Antibody Fv variants against a PH domain-containing protein

The binder, an antibody Fv, covers a mostly helical surface of its target, a PH domain-containing protein. The site mixes aromatic and aliphatic side chains with polar and charged ones, and takes in a short loop between helices.

Target sequence: MAKKKKSEVDPDEAALIEWCVAVEELLVQAGASRDEAQEHIEEQAEWFTDLFYEGLTPEEAAKAALN

Starting design: VH: EVQLVESGGGLVQPGGSLRLSCAASGFTFSLYQMNWVRQAPGKGLEWVGEINPKNYGYTTHYAESVKGRFTISRDDSKNSLYLQMNSLKTEDTAVYYCARLGGGSPESVGPNVAEDPWGQGTTVTVSS VL: DIVMTQTPLSLSVTPGQPASISCKSSQSLEKLDVFTFLNWVLQKPGQSPQRLIYEASERDSGVPDRFSGSGSGTDFTLKISRVEAEDVGVYYCMQDLTLVTFGQGTKLEIK

Predicted complex (target, then binder):
């Protein structure tokens, strides 16, 4: 049996997750399937994370990803 | 403070070559697509080309007027953008700007994000 | 290539009067009604260009509210409700949907 991991969510991690969900929704609204949007965010996860810490809005990040 | 500073302009004969540099500071250069834009004397703005961030493979695109003669590159470790210009023509005479285009909004909270910064330009004169 | 056509190319305005600049693109600049890839850029005399409007209608920070952008699809307008002396310069529309293309520019002068 694997060790049970602690389930505490760091406040910055929670904010990043909410931000990424907003990015995903915008990509879907702009024409991506749900799966395509999720794959894009996962494949470029470091870049999206860096944009979050740079202070971009989900709208700015989604637009940059579509460009 | 966000800054873009171009350098390397000068006088060159038709058929010659010149390399422009753009030094970036005050923002995380490696995250952004970067652009070259030029303006011939008394004329409007003309996009020259772009280079994408590392995570998109540093891909480049060029205006038809310069394709095959100009090459854009970047060095993220030096926060620098470059334009190699070969086979120069008199119609390439212009002020050359580096710019971050398509950037942030007023709602962005980072010091580096709110606007599309442009450099002050460097002048290239192609004349015999 | 997306062609951007501005009218007029030159505009002479009495201070305090409105000005209006039209920009037409050869293709829609809309991405499924979520994003509009139309920007307005001003180059004041002796200065580098600076963005005024993004997303067709959103003002950048520090841009006075007498500037307003509107339009959708292929037809866009920049309006200045009351022109001031500091507004002189050349106004460009710029698309960034597919590569980047500028309009020809509209020179605004005070008469």
């Amino acid at each position: 049996m694997a060790k049970k991991k602690k389930s505490e969510v760091d406040p910055d991690e929670a904010a990043l997750i909410e931000w990424c969900v907003a990015v995903e929704e915008l990509l879907v609204q702009a024409g991506a399937s749900r799966d395509e949007a999720q794959e894009h965010i996962e494949e470029q996860a470091e870049w999206f994370t860096d944009l979050f810490y740079e202070g971009l809005t989900p709208e700015e990040a989604a637009k940059a990803a579509l460009n | 403070e966000v800054q873009l500073v171009e350098s390397g302009g000068g006088l060159v004969q038709p058929g010659g070559s010149l390399r422009l540099s753009c030094a970036a500071s005050g923002f995380t250069f490696s995250l952004y697509q970067m652009n070259w834009v030029r303006q011939a004397p008394g004329k409007g703005l003309e996009w020259v080309g772009e280079i994408n961030p590392k995570n998109y493979g540093y891909t480049t695109h060029y205006a038809e007027s310069v394709k095959g003669r100009f090459t854009i590159s970047r060095d993220d470790s030096k926060n620098s953008l470059y334009l190699q210009m070969n086979s120069l023509k008199t119609e390439d005479t212009a002020v050359y700007y580096c710019a971050r285009l398509g950037g942030g909004s007023p709602e962005s909270v980072g010091p580096n994000v709110a606007e599309d910064p442009w450099g002050q330009g460097t002048t290239v004169t192609v004349s015999s | 290539d997306i062609v951007m056509t501005q009218t007029p190319l030159s505009l002479s305005v009495t201070p305090g009067q409105p000005a209006s600049i039209s920009c037409k693109s050869s293709q829609s600049l809309e991405k499924l009604d979520v994003f509009t890839f139309l920007n307005w850029v001003l180059q004041k005399p002796g200065q580098s260009p600076q963005r005024l409007i993004y997303e067709a209608s959103e003002r950048d920070s520090g841009v006075p509210d007498r500037f307003s952008g509107s339009g959708s699809g292929t037809d866009f307008t920049l309006k200045i409700s009351r022109v001031e002396a500091e507004d002189v310069g050349v106004y460009y529309c710029m698309q960034d949907l597919t590569l980047v293309t500028f309009g020809q520019g509209t020179k605004l002068e005070i008469k």

All structures and outcomes described here are computed predictions, and none has been tested by experiment. Numbering is sequential along each chain and follows no antibody scheme. Binder residues are labelled heavy or light, and all others belong to the target. Each round mutates the running best, which is initially the starting design.

1. This round combines heavy L31Q, heavy N55P, heavy S105G and heavy A114G. Heavy L31 lies against target D50, L51 and E54 and makes a backbone hydrogen bond to W47. Heavy N55 bonds to Q44 and rests on W47, the heavy S105 backbone bonds to E60, and heavy A114 has no lasting contact. Should these mutations be adopted, the target is predicted to be held far more weakly. No reliable bound arrangement emerges, so the loss cannot be traced to any one change.

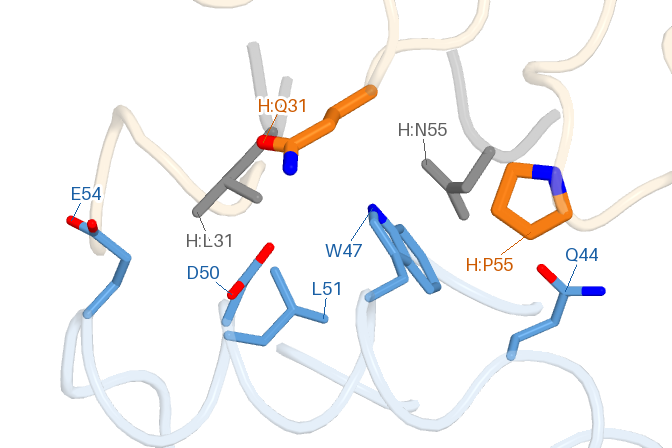
Heavy L31Q and heavy N55P beside target Q44, W47, D50, L51 and E54, with old side chains in gray, new ones in orange and target residues in blue. Each close-up shows one of several predicted models, with close polar atoms joined by dashes; the description keeps to bonds found in a majority of the models.

2. Heavy Y56S is paired with heavy E107S. In CDR-H2, heavy Y56 hydrogen-bonds to target H40 and lies against Q44 and W47, while heavy E107 in CDR-H3 only grazes T57. Of the two designs, the better predicted binder is the running best, by a wide margin. The variant cannot be placed with confidence. Losing the tyrosine is the likelier cause, given its contacts, but the round does not separate the mutations.

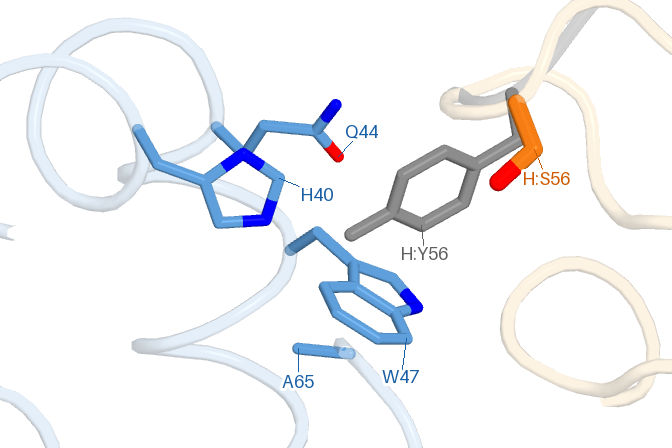
Heavy Y56S with target H40, Q44, W47 and A65.

3. The mutations are heavy L31S, heavy S105G, heavy E107D and light F35V. Light F35, in CDR-L1, sits among target A30, A62, K63 and L66. Heavy L31 covers the patch around L51, heavy S105 bonds to E60, and heavy E107 brushes T57. Should the binder carry this set, its predicted affinity falls sharply. Its position on the target is uncertain, though shrinking two nonpolar side chains plausibly removes buried surface on both chains.

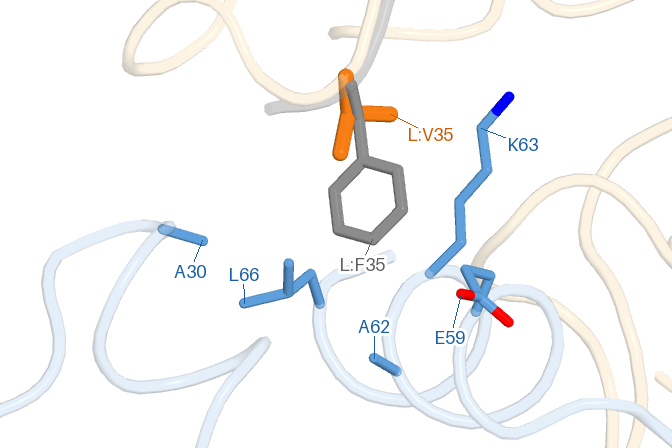
Light F35V, with the variant laid onto the earlier design's pose, near target A30, E59, A62, K63 and L66.

4. Heavy T28N and heavy L31H accompany light K31V and light E55W. Heavy T28 hydrogen-bonds to target E54, next to the patch under heavy L31. Light K31 touches A30, and light E55 in CDR-L2 forms a salt bridge with K63. With these adopted, the target is expected to be held much more weakly. No dependable complex is obtained. Tryptophan cannot replace the charge pairing with K63, but any of the mutations may contribute.

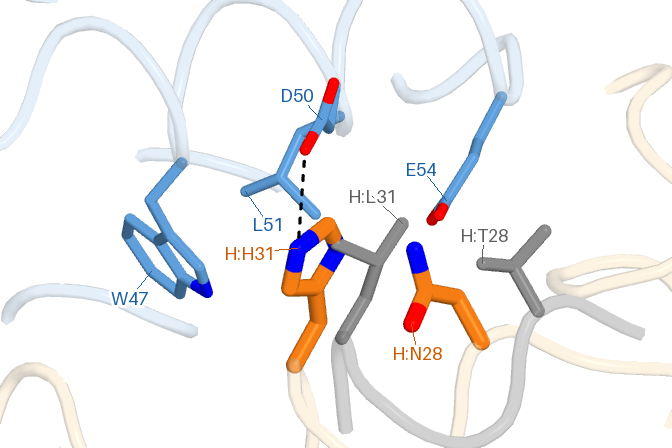
Heavy L31H and heavy T28N with target W47, D50, L51 and E54.

5. Heavy V109Q changes a CDR-H3 valine that rests on G55 in the target's loop. Of the running best and the variant, neither is the clearly better predicted binder, and the starting design stays. The glutamine trades that packing for a hydrogen bond between its backbone and that of G55. Such a bond needs no particular side chain, which may explain the tolerance.

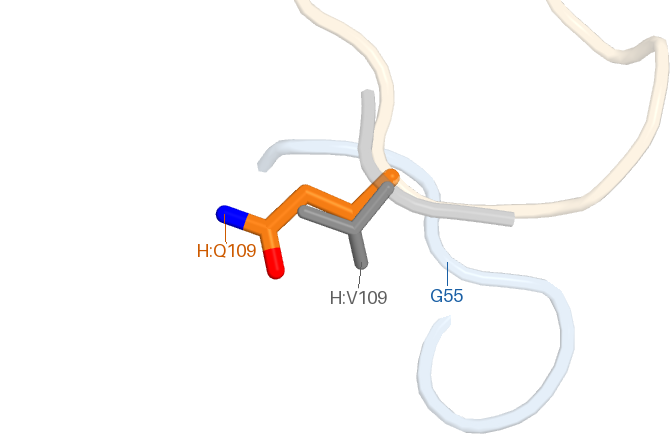
Heavy V109Q beside target G55.

6. Heavy G110N adds a side chain in CDR-H3, where glycine makes only glancing contact with target E54. Should the binder carry it, its predicted affinity rises, and the variant becomes the running best. The asparagine hydrogen-bonds to the E54 backbone, while heavy S105 gains packing against E60 and heavy V113 against E54. The amide probably anchors CDR-H3 and helps its neighbours settle onto the target.

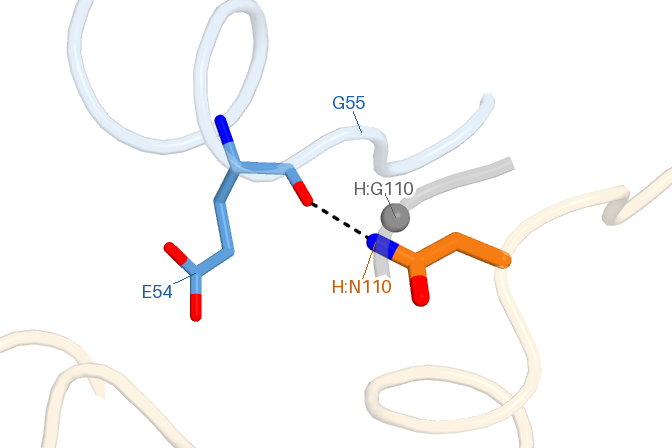
Heavy G110N with target E54 and G55.

7. Heavy N55S comes with heavy G102L. Heavy N55 bonds to target Q44 through both backbone and side chain and leans on W47, while heavy G102 in CDR-H3 scarcely reaches K63 and N67. Should both be adopted, the target is predicted to be held more tightly, and both are carried forward. Serine keeps the asparagine's contacts, and leucine only brushes A64. The packing gained in round 6 is lost, as is a backbone bond from heavy T28 to E54, so the contacts do not explain the improvement.

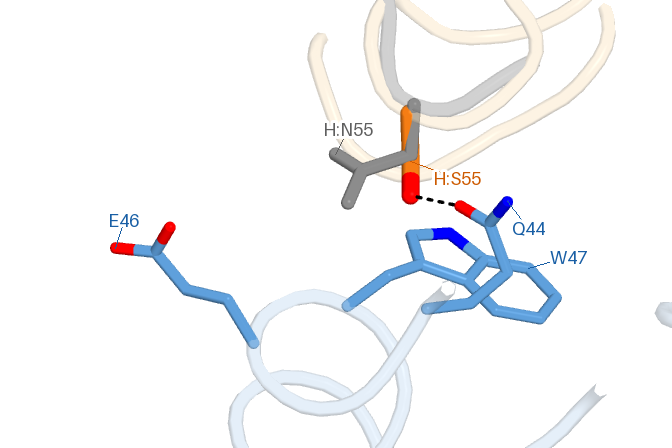
Heavy N55S with target Q44, E46 and W47.

8. Light F35N replaces the ring lodged among target A30, E59, A62, K63 and L66. Between the running best and this variant, the prediction strongly favors the running best. The variant has no well-defined placement. A small polar amide probably cannot cover the nonpolar surface offered by the alanines, the leucine and the lysine's carbon chain, and this mutation alone is enough to unsettle the modelled complex.

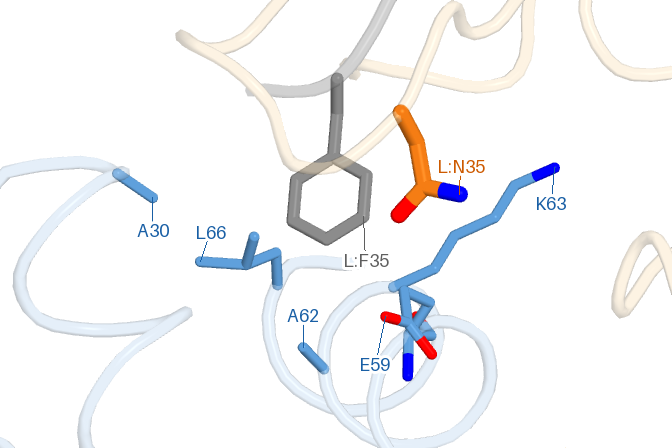
Light F35N with target A30, E59, A62, K63 and L66.

9. Heavy Y56K exchanges the tyrosine that bonds to target H40 and lies against H40, Q44 and W47. Should the binder carry lysine, its affinity is expected to hold about steady, so the running best is unchanged. Lysine stays against W47 and reaches the backbones of A64 and N67 with hydrogen bonds. Heavy Q33 gains a bond to N67, and heavy T28 and heavy Y32 add contacts with E54, while heavy S55 loses its side-chain bond to Q44. The new interactions seem to offset those given up.

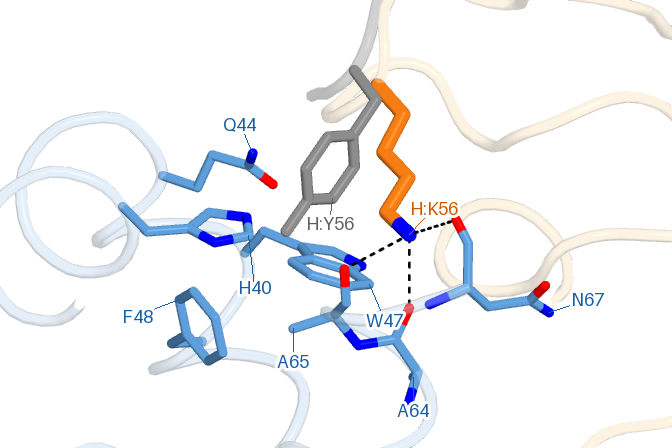
Heavy Y56K with target H40, Q44, W47, A64 and N67.

10. Heavy Y56N puts a short amide in place of the same tyrosine on target H40, Q44 and W47. If it is adopted, the target is predicted to be held more weakly, and tyrosine is retained. Asparagine bonds to Q44 but engages neither H40 nor W47. Heavy S55 loses its backbone bond to Q44, although heavy Y32 gains packing against E54. Polarity without reach appears insufficient here.

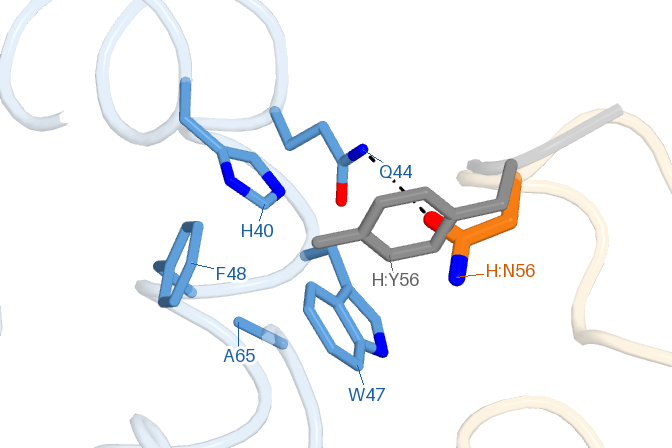
Heavy Y56N with target H40, Q44, W47, F48 and A65.

11. This round joins heavy S55P, heavy S105G, heavy V109L and light V34I. Heavy S55 bonds to target Q44 and touches W47, heavy S105 bonds to E60, heavy V109 meets G55, and light V34 rests on Q29. Of the two designs, the running best is by far the better predicted binder. Backbone bonds survive at the mutated heavy positions, and isoleucine adds contact with A30. However, both serine hydroxyl bonds vanish, as does the packing of heavy Y56 on Q44 and of heavy position 109 on G55. These losses may together account for the drop.

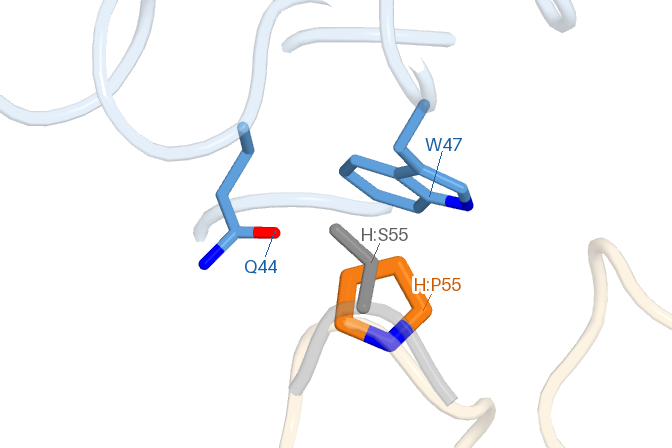
Heavy S55P beside target Q44 and W47.

12. The mutations are heavy L102A, heavy V109T, light L32G and light D96E. Heavy L102 grazes target A64, heavy V109 has packing and a backbone bond with G55, light L32 lies on A30, and light D96 in CDR-L3 hardly reaches K63 and N67. Should the binder carry them, its computed affinity rises, and the variant becomes the running best. Light E96 forms a salt bridge with K63, while the other new residues touch little or nothing. Light K31 gains contact with L66, heavy T28 regains its backbone bond to E54, and heavy S105 again lies against E60. Heavy Y32 and heavy S108 lose their bonds to E54 and E60, respectively. Glutamate's extra methylene plausibly brings its charge within reach of the lysine, but no variant isolates that effect.

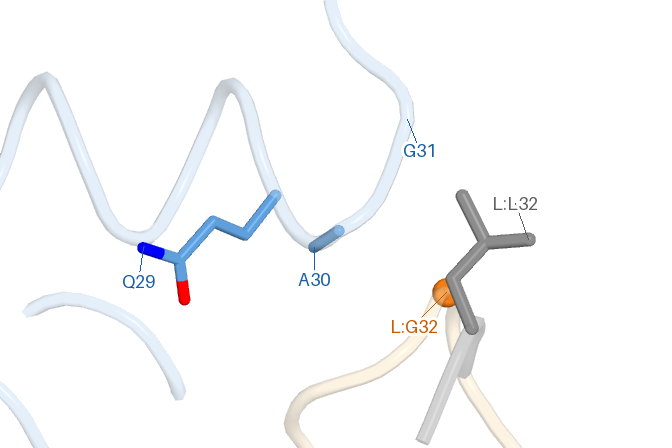
Light L32G with target Q29, A30 and G31.

13. Heavy Y56V substitutes a short, branched side chain for the tyrosine spanning target H40, Q44 and W47. Should it be adopted, the modelled hold on the target weakens, and it is set aside. Valine keeps only the W47 contact, and heavy S55 loses its side-chain bond to Q44. New contacts from heavy Y32 to E54 and L56 apparently do not make up for valine's lack of length and of a polar tip.

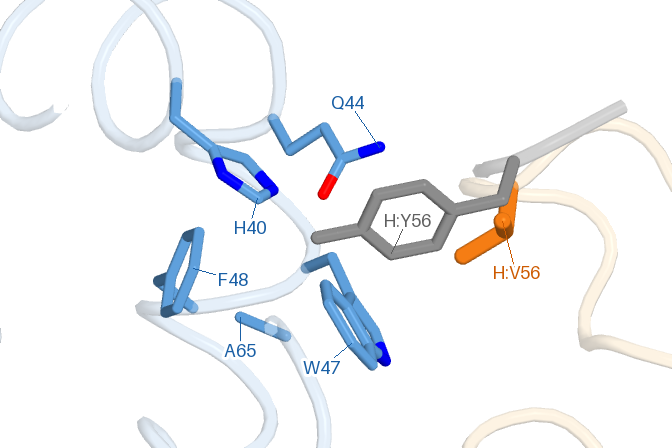
Heavy Y56V with target H40, Q44, W47, F48 and A65.

14. Light F35W enlarges the ring now surrounded by target L26, A30, E59, A62, K63 and L66. Of the running best and the variant, the better predicted binder is the running best. Tryptophan touches the same residues, but light V34 loses contact with A30, while heavy S108 regains its bond to E60. The contacts give no clear explanation, though the bulkier ring may fit less comfortably.

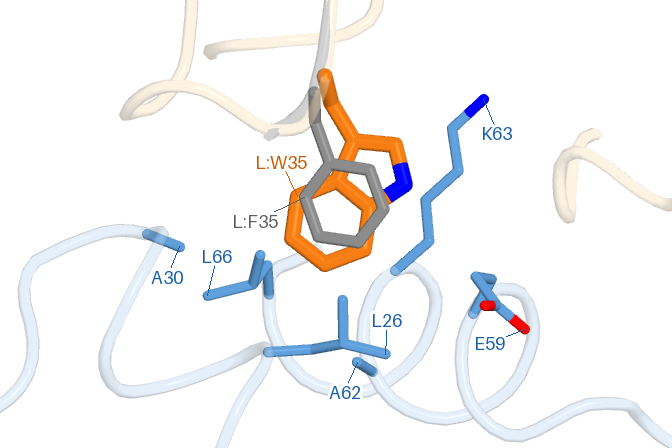
Light F35W with target L26, A30, E59, A62, K63 and L66.

15. Heavy S55P, heavy S105G and light V34I are combined with heavy E107Y. Heavy S55 engages target Q44 and W47, heavy S105 engages E60, light V34 covers Q29 and A30, and heavy E107 skims T57. Should the binder carry this set, its predicted affinity falls steeply, and the running best stands. Proline forfeits the side-chain bond to Q44, and glycine the packing against E60. The tyrosine only brushes T57 and E60, and isoleucine reaches L26 as light K31 leaves A30. The resemblance to round 11 suggests a cause among the shared mutations, perhaps a change in loop shape or flexibility from proline or glycine.

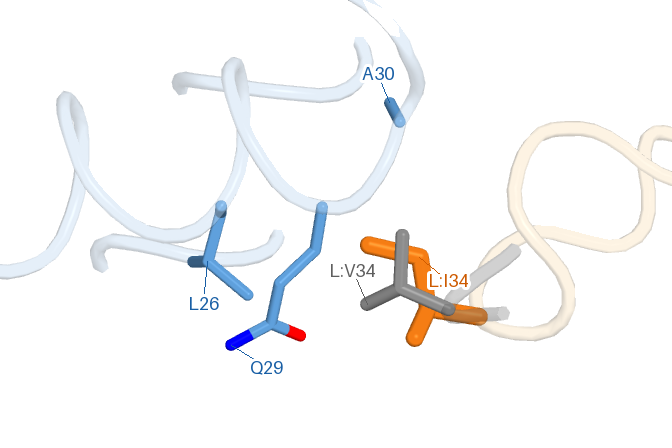
Light V34I with target L26, Q29 and A30.

16. Heavy Y56F removes just the hydroxyl from the tyrosine that bonds to target H40 and lies against H40, Q44 and W47. Should it be adopted, the target is predicted to be held more weakly, so tyrosine stays. The ring still rests on Q44 and W47 but loses both the bond and the packing with H40. The hydroxyl therefore appears to contribute something the ring alone cannot.

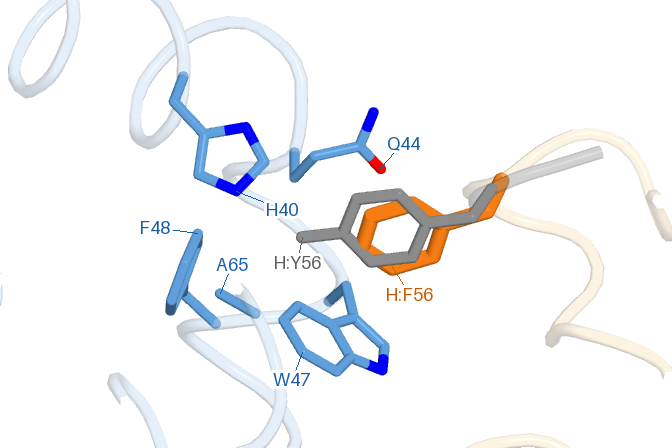
Heavy Y56F with target H40, Q44, W47, F48 and A65.

The best design overall is the round 12 variant, which has a confidently modelled interface and is predicted to bind far better than the start. It carries heavy N55S, heavy G102A, heavy V109T, heavy G110N, light L32G and light D96E.

Final design: VH: EVQLVESGGGLVQPGGSLRLSCAASGFTFSLYQMNWVRQAPGKGLEWVGEINPKSYGYTTHYAESVKGRFTISRDDSKNSLYLQMNSLKTEDTAVYYCARLAGGSPESTNPNVAEDPWGQGTTVTVSS VL: DIVMTQTPLSLSVTPGQPASISCKSSQSLEKGDVFTFLNWVLQKPGQSPQRLIYEASERDSGVPDRFSGSGSGTDFTLKISRVEAEDVGVYYCMQELTLVTFGQGTKLEIK

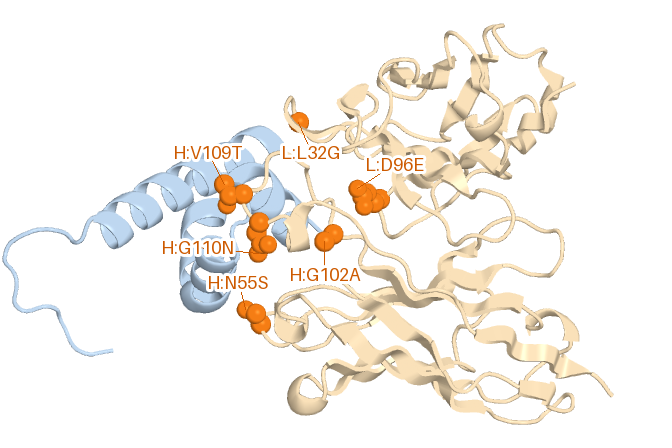
The whole final complex, with the target in pale blue, the binder in pale orange and side chains that differ from the start as orange spheres.

On the light chain, the predictions favor phenylalanine at position 35, against the largely nonpolar patch around target L26, A30, A62 and L66. Tryptophan does worse there, and asparagine far worse. In the favored design, light E55 and light E96 both pair with target K63, and light F37 lies against it.

On the heavy chain, position 56 appears to need a long side chain that rests on target W47 and ends in a hydrogen-bonding group. Tyrosine and lysine serve about equally, whereas phenylalanine, valine and asparagine fall short. Asparagine at heavy 110, bonded to the target E54 backbone, is the one predicted gain shown by a lone mutation. Heavy T28, heavy L31 and heavy V113 also surround E54, and serines at heavy 55 and heavy 105 engage Q44 and E60. Heavy 109 seems more permissive.

The predictions disfavor combinations that put proline at heavy 55, glycine at heavy 105 or a polar residue at heavy 31, or that remove the acid at light 55, although none of these changes is examined alone.